The target, a DUF4440 domain-containing protein from Actinomycetes: MDETLTARMRAYLAAGTAMDLAALEALYDEEFENVRTDEAGQVAVLTKAHFMARFRALAEQGRSVGEGGTEDVRFLSAARHGDQGTVVMYRCEDGVPARYVFVWRWSDGRWSTLVREFTFERDVTPLLRMLAAASRGGGGGAG

The starting design, a 64-residue minibinder: MSEEEREREKDRKLREVFTIFIISKLERKVKVAKKEGDEERYKEAKKKLRKAKKALRKIRKEGE

Co-folded model of the target and the binder:
């Protein structure tokens, strides 16, 4: 277990709990992607812009990304592979287990930015539908 | 239309998408809590659901 990587993960989780949006924006790589998969094998990909919008939506509701705190967080793996570090995180919220995978970039002697997150959902169909509707350019289907 | 107006509408659409997604997850939590007879989680999830639905209405009004 790489302790510098788990320390970086804990700092990231704390920024989410505090809703420190400036710190969160600095932590996400400009090319960050969250790959969400479901039980049917569907895939939804979210960008840094999507994540920052989600954080703003939660802030408007007076909520936090870390509402359950970090008590149920366990790091199952934290290892460096070249210039990347991979963390497997386990969390149990309201009796529902969840697993996440995070990929960090190592540069200039530190874990600089979060490059990728994998999230395992039961069903991403509603999210896919909503993202498609939000990205429609006007007259594409007319015609 | 100004660049500022275009950026505000883009932000509004994204906030709407994620608020709808949050509502969907909360509705599932309410259903599970009711089935399991977990009154405390049911009440908490219902309260959050009401707040999220109110936020969604506000976001949609911004786009009128």
């Amino acid at each position: 277990m790489d302790e510098t990587l788990t320390a970086r993960m804990r700092a990231y989780l704390a920024a989410g709990t505090a809703m420190d949006l400036a710190a969160l924006e600095a932590l996400y790589d400009e090319e960050f992607e969250n790959v969400r998969t479901d039980e049917a094998g569907q895939v939804a990909v979210l960008t840094k812009a999507h994540f920052m919008a989600r954080f703003r939506a939660l802030a408007e509701q007076g909520r936090s990304v870390g509402e359950g705190g970090t008590e149920d967080v366990r790091f199952l793996s934290a290892a460096r592979h070249g210039d990347q570090g991979t963390v497997v995180m386990y969390r149990c919220e309201d009796g529902v287990p969840a697993r996440y995978v995070f990929v960090w970039r190592w540069s200039d002697g530190r874990w600089s930015t979060l490059v990728r997150e994998f999230t395992f959902e039961r069903d991403v169909t509603p999210l896919l539908r909503m993202l498609a509707a939000a990205s429609r350019g006007g007259g594409g289907g007319a015609g | 239309m100004s660049e500022e107006e275009r950026e505000r509408e883009k932000d509004r659409k994204l906030r709407e998408v994620f608020t709808i997604f949050i509502i969907s997850k909360l509705e599932r939590k309410v259903k599970v809590a009711k089935k399991e007879g977990d009154e405390e989680r049911y009440k908490e999830a219902k309260k959050k659901l009401r707040k999220a639905k109110k936020a969604l209405r506000k976001i949609r009004k911004e786009g009128e």

The binder's first helix lies against two helical stretches of the target. One mixes nonpolar A53, A57 and L58 with charged R54, R56 and E60, and the other offers hydrophobic L127 and M130. The binder's second helix reaches target Q61 and nearby loops. All structures and outcomes here are computed, not measured.

Binder D11 forms a salt bridge with target R56. Would you rate D11S as positive, negative or null for affinity?

Prediction: Negative, most likely. Serine keeps no steady contact with the target, probably because it is uncharged and too short to engage the arginine.

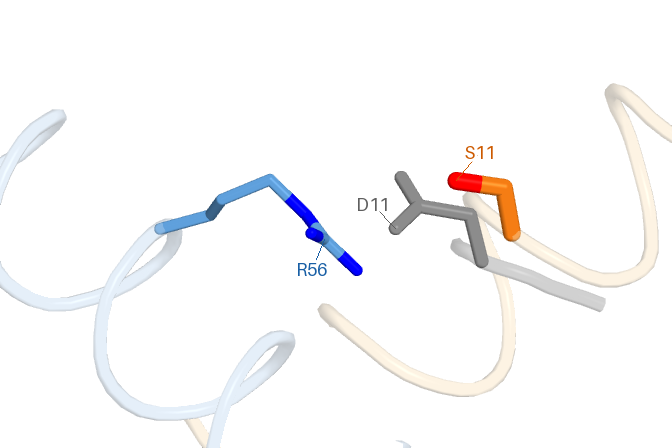
D11S beside target R56, with the old side chain gray, the new one orange and target residues blue. These views use one predicted model apiece and draw its polar contacts as dashes; the discussion ignores those that don't recur across predictions.

Binder K13 and L26 graze target A134 and R63, respectively, while binder K48 pairs with target E67 near the like-charged R63. Could K13Y, L26Y and K48R together cost the binder some grip?

Prediction: Yes, the grip loosens greatly. The mutant cannot be placed reliably on the target, so no contacts point to a culprit.

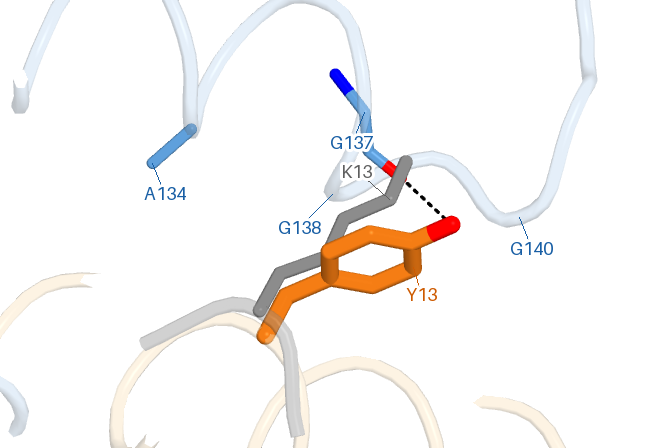
K13Y with target A134, G137, G138 and G140.

Binder T19, on the first helix, only brushes target A57 and Q61. Would T19L tighten or loosen the grip?

Prediction: Loosen it, by a lot. No dependable binding arrangement emerges. Leucine may be too bulky here, though threonine's light contacts hardly explain such a loss.

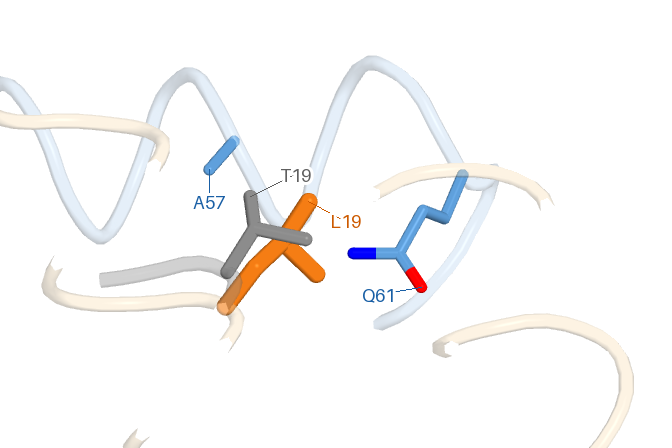
T19L with target A57 and Q61.

Binder R15 rests against target A57 and forms a salt bridge with target E60. Is R15W positive, negative or null for affinity?

Prediction: Negative, most likely. Tryptophan settles on target Q61 and the binder shifts. New contacts appear elsewhere, but binder F18 leaves target H50 and binder I22 leaves target L58. The lost charge pair may have helped align the helix.

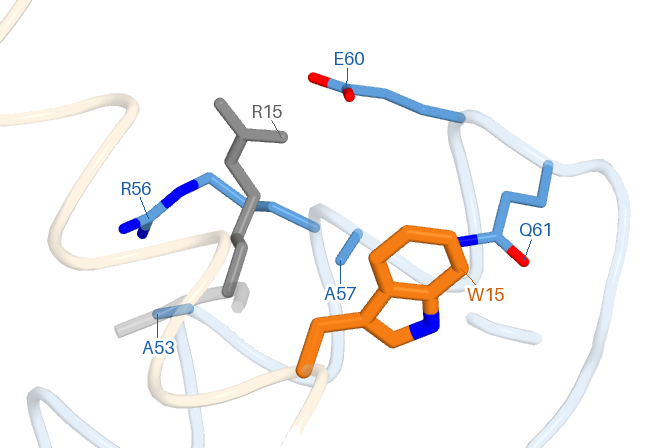
R15W with target A57, E60 and Q61.

Binder F21 lies against target L127 and M130. Could F21Y cost some grip?

Prediction: No, the grip tightens. Tyrosine keeps an aromatic ring on the same hydrophobic pair, so the contacts do not explain the gain. This mutant becomes the best design so far.

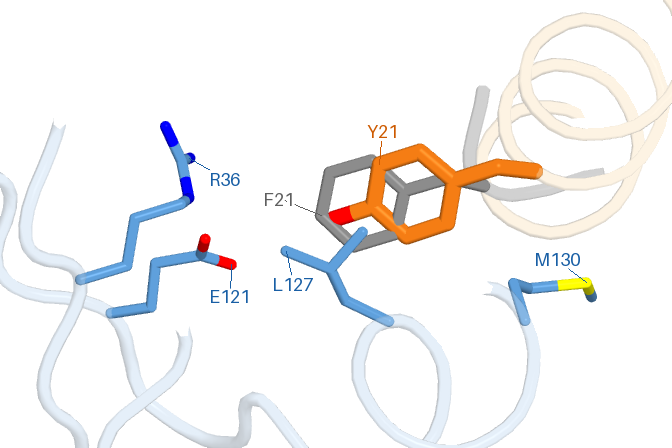
F21Y with target R36, E121, L127 and M130.

Binder I22 now sits against target L58 and Q61, and binder R41, on the second helix, against target D94. Would I22L with R41Y tighten or loosen the grip?

Prediction: Loosen it sharply. Leucine only skims target L58, Q61 and R63, and tyrosine finds no steady partner. Isoleucine's shape may fit better, but either change could be responsible.

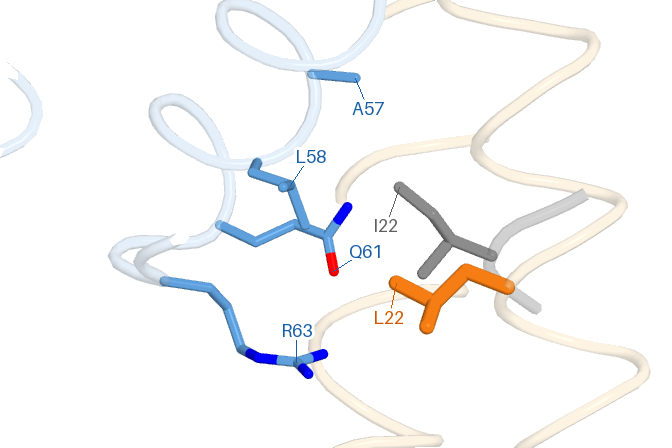
I22L with target L58, Q61 and R63.

Binder D11 still pairs with target R56, and binder T19 lightly touches target A57 and Q61. How would you rate D11E with T19L for affinity?

Prediction: Strongly negative, most likely. Glutamate preserves the charge, yet the mutant has no convincing placement. T19L was damaging alone and could account for this, leaving the effect of D11E unknown.

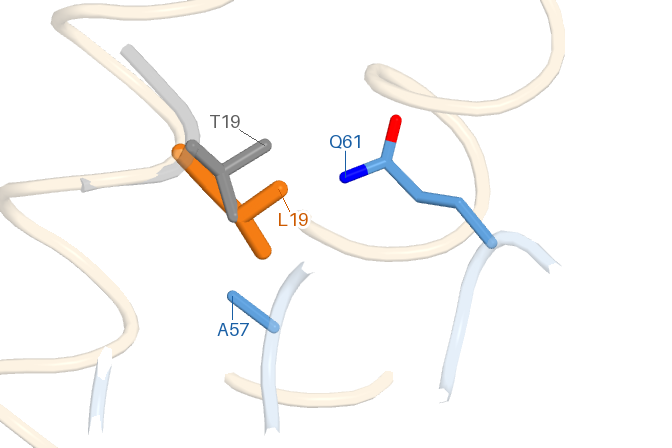
T19L beside target A57 and Q61.

Binder F18 nestles against target L46, H50 and R54, while binder K31 has no steady partner. Could F18W with K31R weaken the grip?

Prediction: No, it tightens. Tryptophan contacts target L46, A53, R54 and L127 and hydrogen-bonds to the backbone of target H50. Spanning both target helices plausibly explains the gain, since binder R31 makes no lasting contact, but neither change is tested alone. Both join the best design so far.

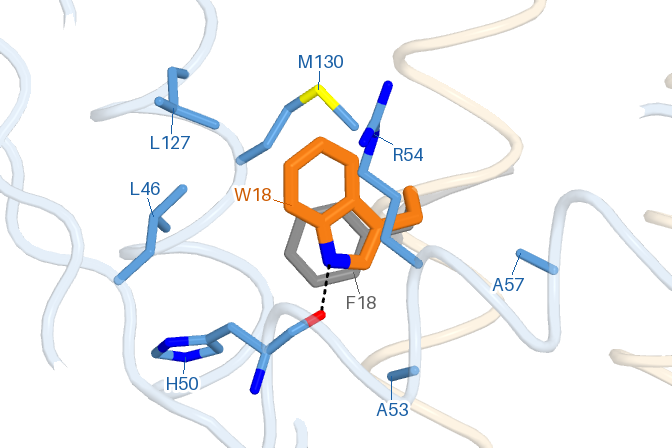
F18W with target L46, H50, A53, R54 and L127.

Binder D11 and R15 form salt bridges with target R56 and E60, respectively. Would D11N with R15Y tighten or loosen the grip?

Prediction: Loosen it greatly. The binder's position becomes uncertain. Both replacements are neutral, so lost charge pairing is a likely cause, in line with the earlier single changes at these positions.

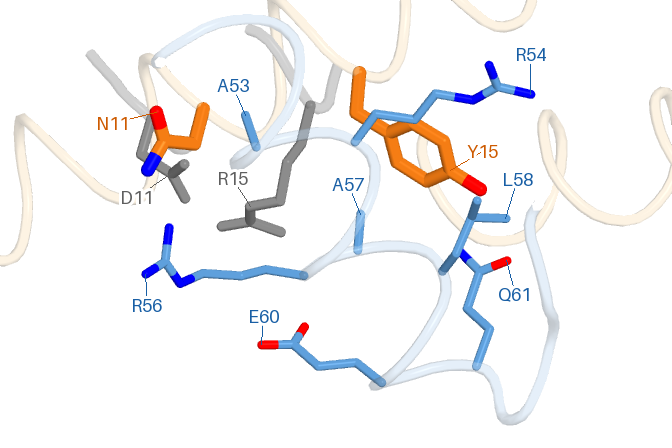
R15Y and D11N with target A53, R56, A57 and E60.

Binder I22 leans on target L58 and Q61. Is I22V positive, negative or null for affinity?

Prediction: Strongly negative, most likely. Valine, just one carbon smaller, loses target L58 and only grazes target Q61 and R63. Since leucine also made poor contact, this spot seems to need both isoleucine's reach and its branching.

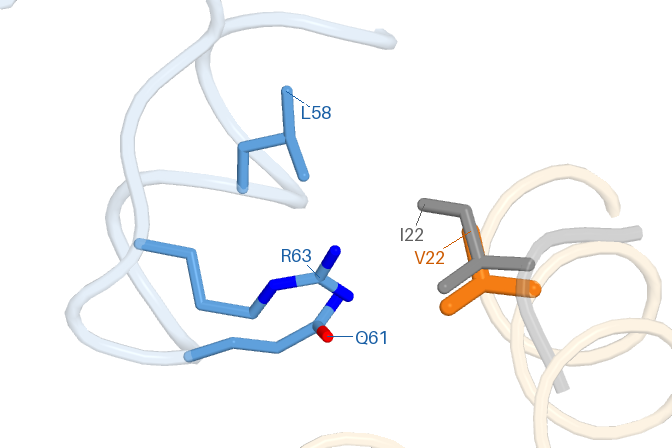
I22V with target L58, Q61 and R63.

Binder L14 covers target A49, H50 and A53, a helical turn from the bridge between binder D11 and target R56. Could D11I with L14F cost some grip?

Prediction: Yes, a great deal. No reliable complex emerges. Isoleucine cannot form the salt bridge, and phenylalanine may crowd the target helix, but their effects cannot be separated.

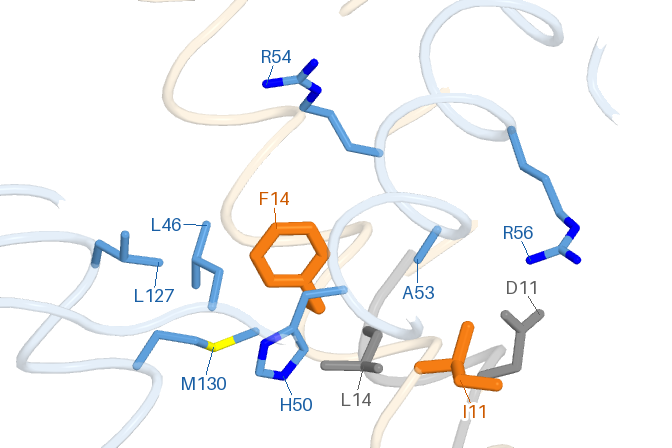
L14F and D11I with target H50, A53, R54 and R56.

On the binder's second helix, R41 and K58 currently lack steady partners, and K51 just brushes target Q61. Would R41T, K51N and K58R together tighten or loosen the grip?

Prediction: Tighten it. Binder R58 hydrogen-bonds to the backbone of target E60, and binder V17 gains contact with target A133, while binder T41 and N51 add no contacts. The new hydrogen bond may help, though no mutant isolates it. All three changes enter the best design so far.

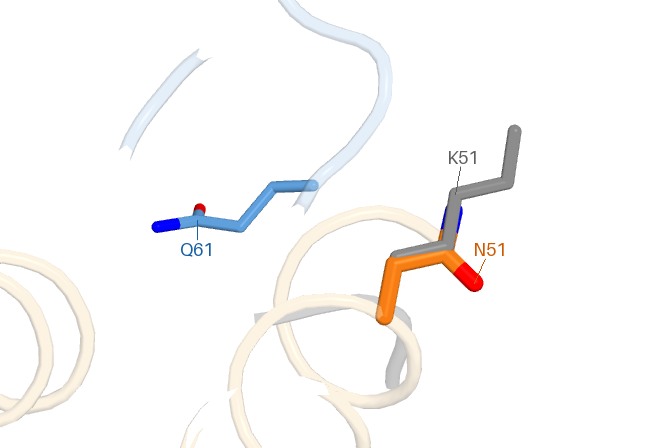
K51N with target Q61.

Binder W18 now touches target L46, A53, R54, L127 and M130 and bonds to the backbone of target H50. How would you rate W18M for affinity?

Prediction: Negative, most likely. The binder shifts, and methionine touches only target H50, A53 and R54. It cannot donate tryptophan's hydrogen bond and seems too slender to span both helices.

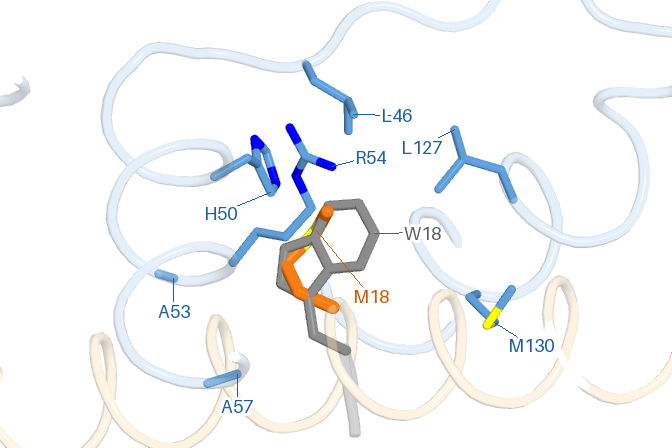
W18M with target H50, A53, R54, L127 and M130.

Binder K48 pairs with target E67 while lying against the positively charged target R63. Could K48Q cost some grip?

Prediction: No, the grip stays about as before. Glutamine still rests on target R63, and losing an attraction along with a repulsion may roughly cancel out. The best design so far keeps K48.

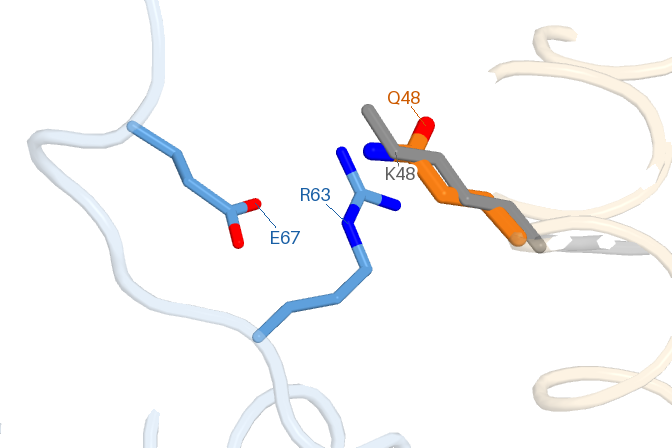
K48Q with target R63 and E67.

Binder W18 spans the two target helices, and binder K48 meets target R63 and E67. Would W18Y with K48L tighten or loosen the grip?

Prediction: Loosen it severely. Tyrosine contacts target R54, L58 and M130 without the backbone hydrogen bond, and binder I22 loses target L58. Leucine stays on target R63. Since glutamine was tolerated at binder position 48, W18Y is the likelier cause.

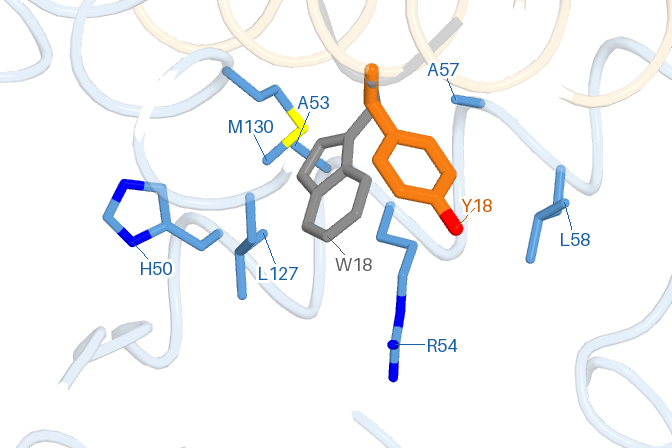
W18Y with target H50, R54, L58 and M130.

Binder Y21 lies across target P126, L127 and M130. Is Y21I positive, negative or null for affinity?

Prediction: Strongly negative, most likely. Isoleucine scarcely reaches target L127 and M130, and binder W18 loses both, although binder I20 picks up target M130. Hydrophobicity alone seems insufficient without a broad ring.

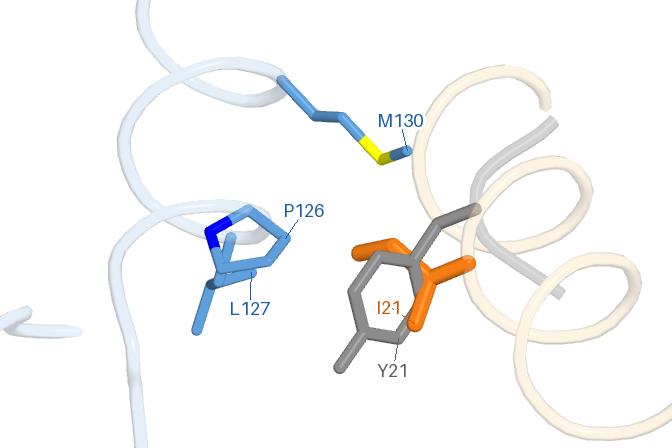
Y21I with target P126, L127 and M130.

With binder Y21 on that same patch, could Y21F, which removes its hydroxyl, cost some grip?

Prediction: No, the grip stays much the same. Phenylalanine also covers target P126, L127 and M130, suggesting that the ring does most of the work. Tyrosine's earlier advantage does not show in this setting, but the best design so far retains it.

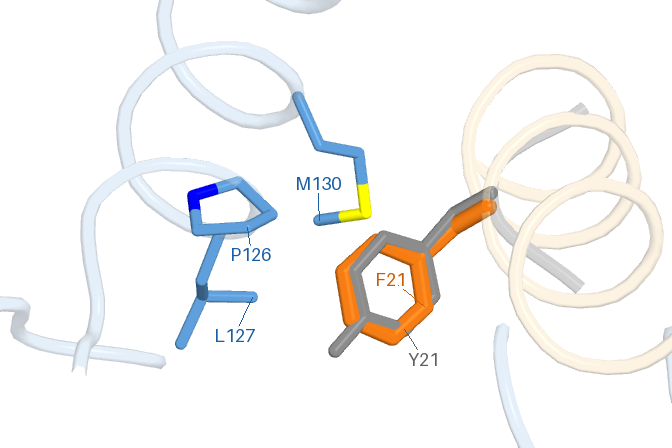
Y21F with target P126, L127 and M130.

Binder L14 contacts target A49, H50 and A53, binder Y21 covers the patch around target L127, and binder A52 touches target Q61. Would L14M, Y21V and A52H together tighten or loosen the grip?

Prediction: Loosen it drastically. The mutant has no trustworthy placement. Losing the aromatic ring may be enough, as with Y21I, though the other changes could contribute.

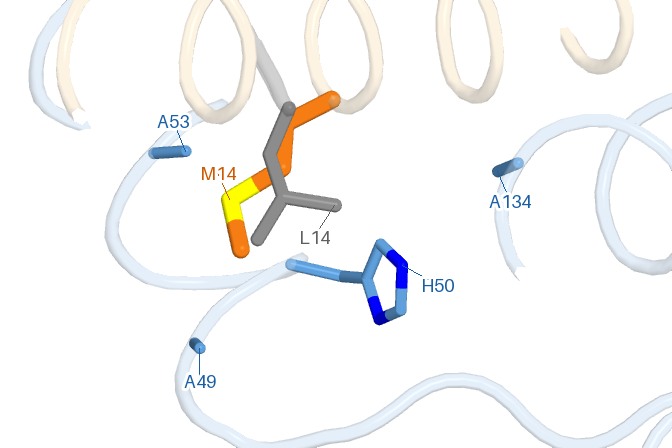
L14M with target A49, H50, A53 and A134.

Binder W18 and Y21 share target L127 and M130, while binder K35 has no steady partner. How would you rate W18M, Y21D and K35E together for affinity?

Prediction: Strongly negative, most likely. Methionine contacts target L46, H50 and R54, and glutamate finds no partner. Aspartate forms salt bridges with target R36 and R54 but sits near the like-charged target E121. The new bridges apparently cannot replace two rings on a hydrophobic surface.

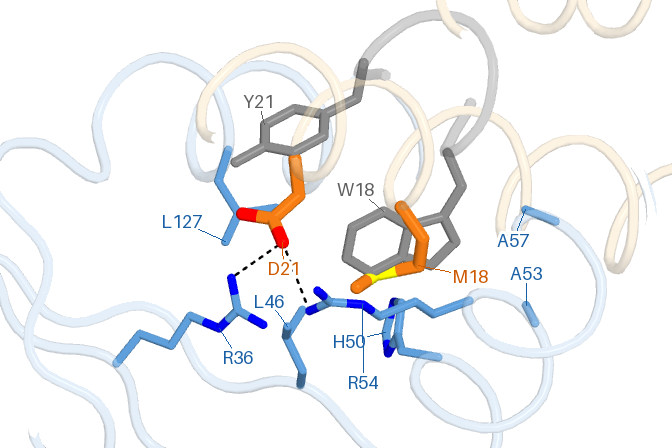
W18M and Y21D with target R36, L46, H50, R54 and L127.

The best design overall carries F18W, F21Y, K31R, R41T, K51N and K58R. Its interface is modelled with confidence, and it is predicted to bind far better than the start.

Its sequence: MSEEEREREKDRKLREVWTIYIISKLERKVRVAKKEGDEETYKEAKKKLRNAKKALRRIRKEGE

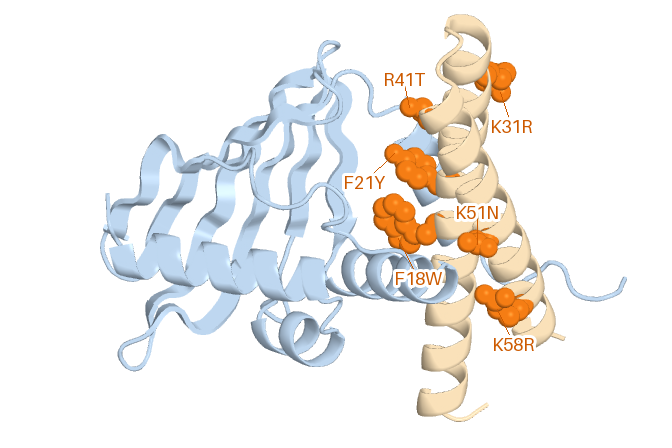
The final complex, with the target pale blue, the binder pale orange and side chains that differ from the start as orange spheres.

What, then, does this target want? The predictions favor a helix with a closely fitted hydrophobic face. Binder position 18 does best with tryptophan, which spans both target helices and bonds to the backbone of target H50. Binder position 21 calls for tyrosine or phenylalanine over target P126, L127 and M130, and position 22 for isoleucine against target L58 and Q61. Binder L14 extends this face, though it is never tested alone.

Beside that face, the predictions favor complementary charges, with binder D11 opposite target R56 and binder R15 opposite target E60. The second helix appears more forgiving: binder position 48 tolerates glutamine, and arginine at 58 may add a useful hydrogen bond. The predictions argue against neutralizing binder positions 11 and 15, shrinking 18, removing the ring at 21, trimming 22 or putting leucine at 19.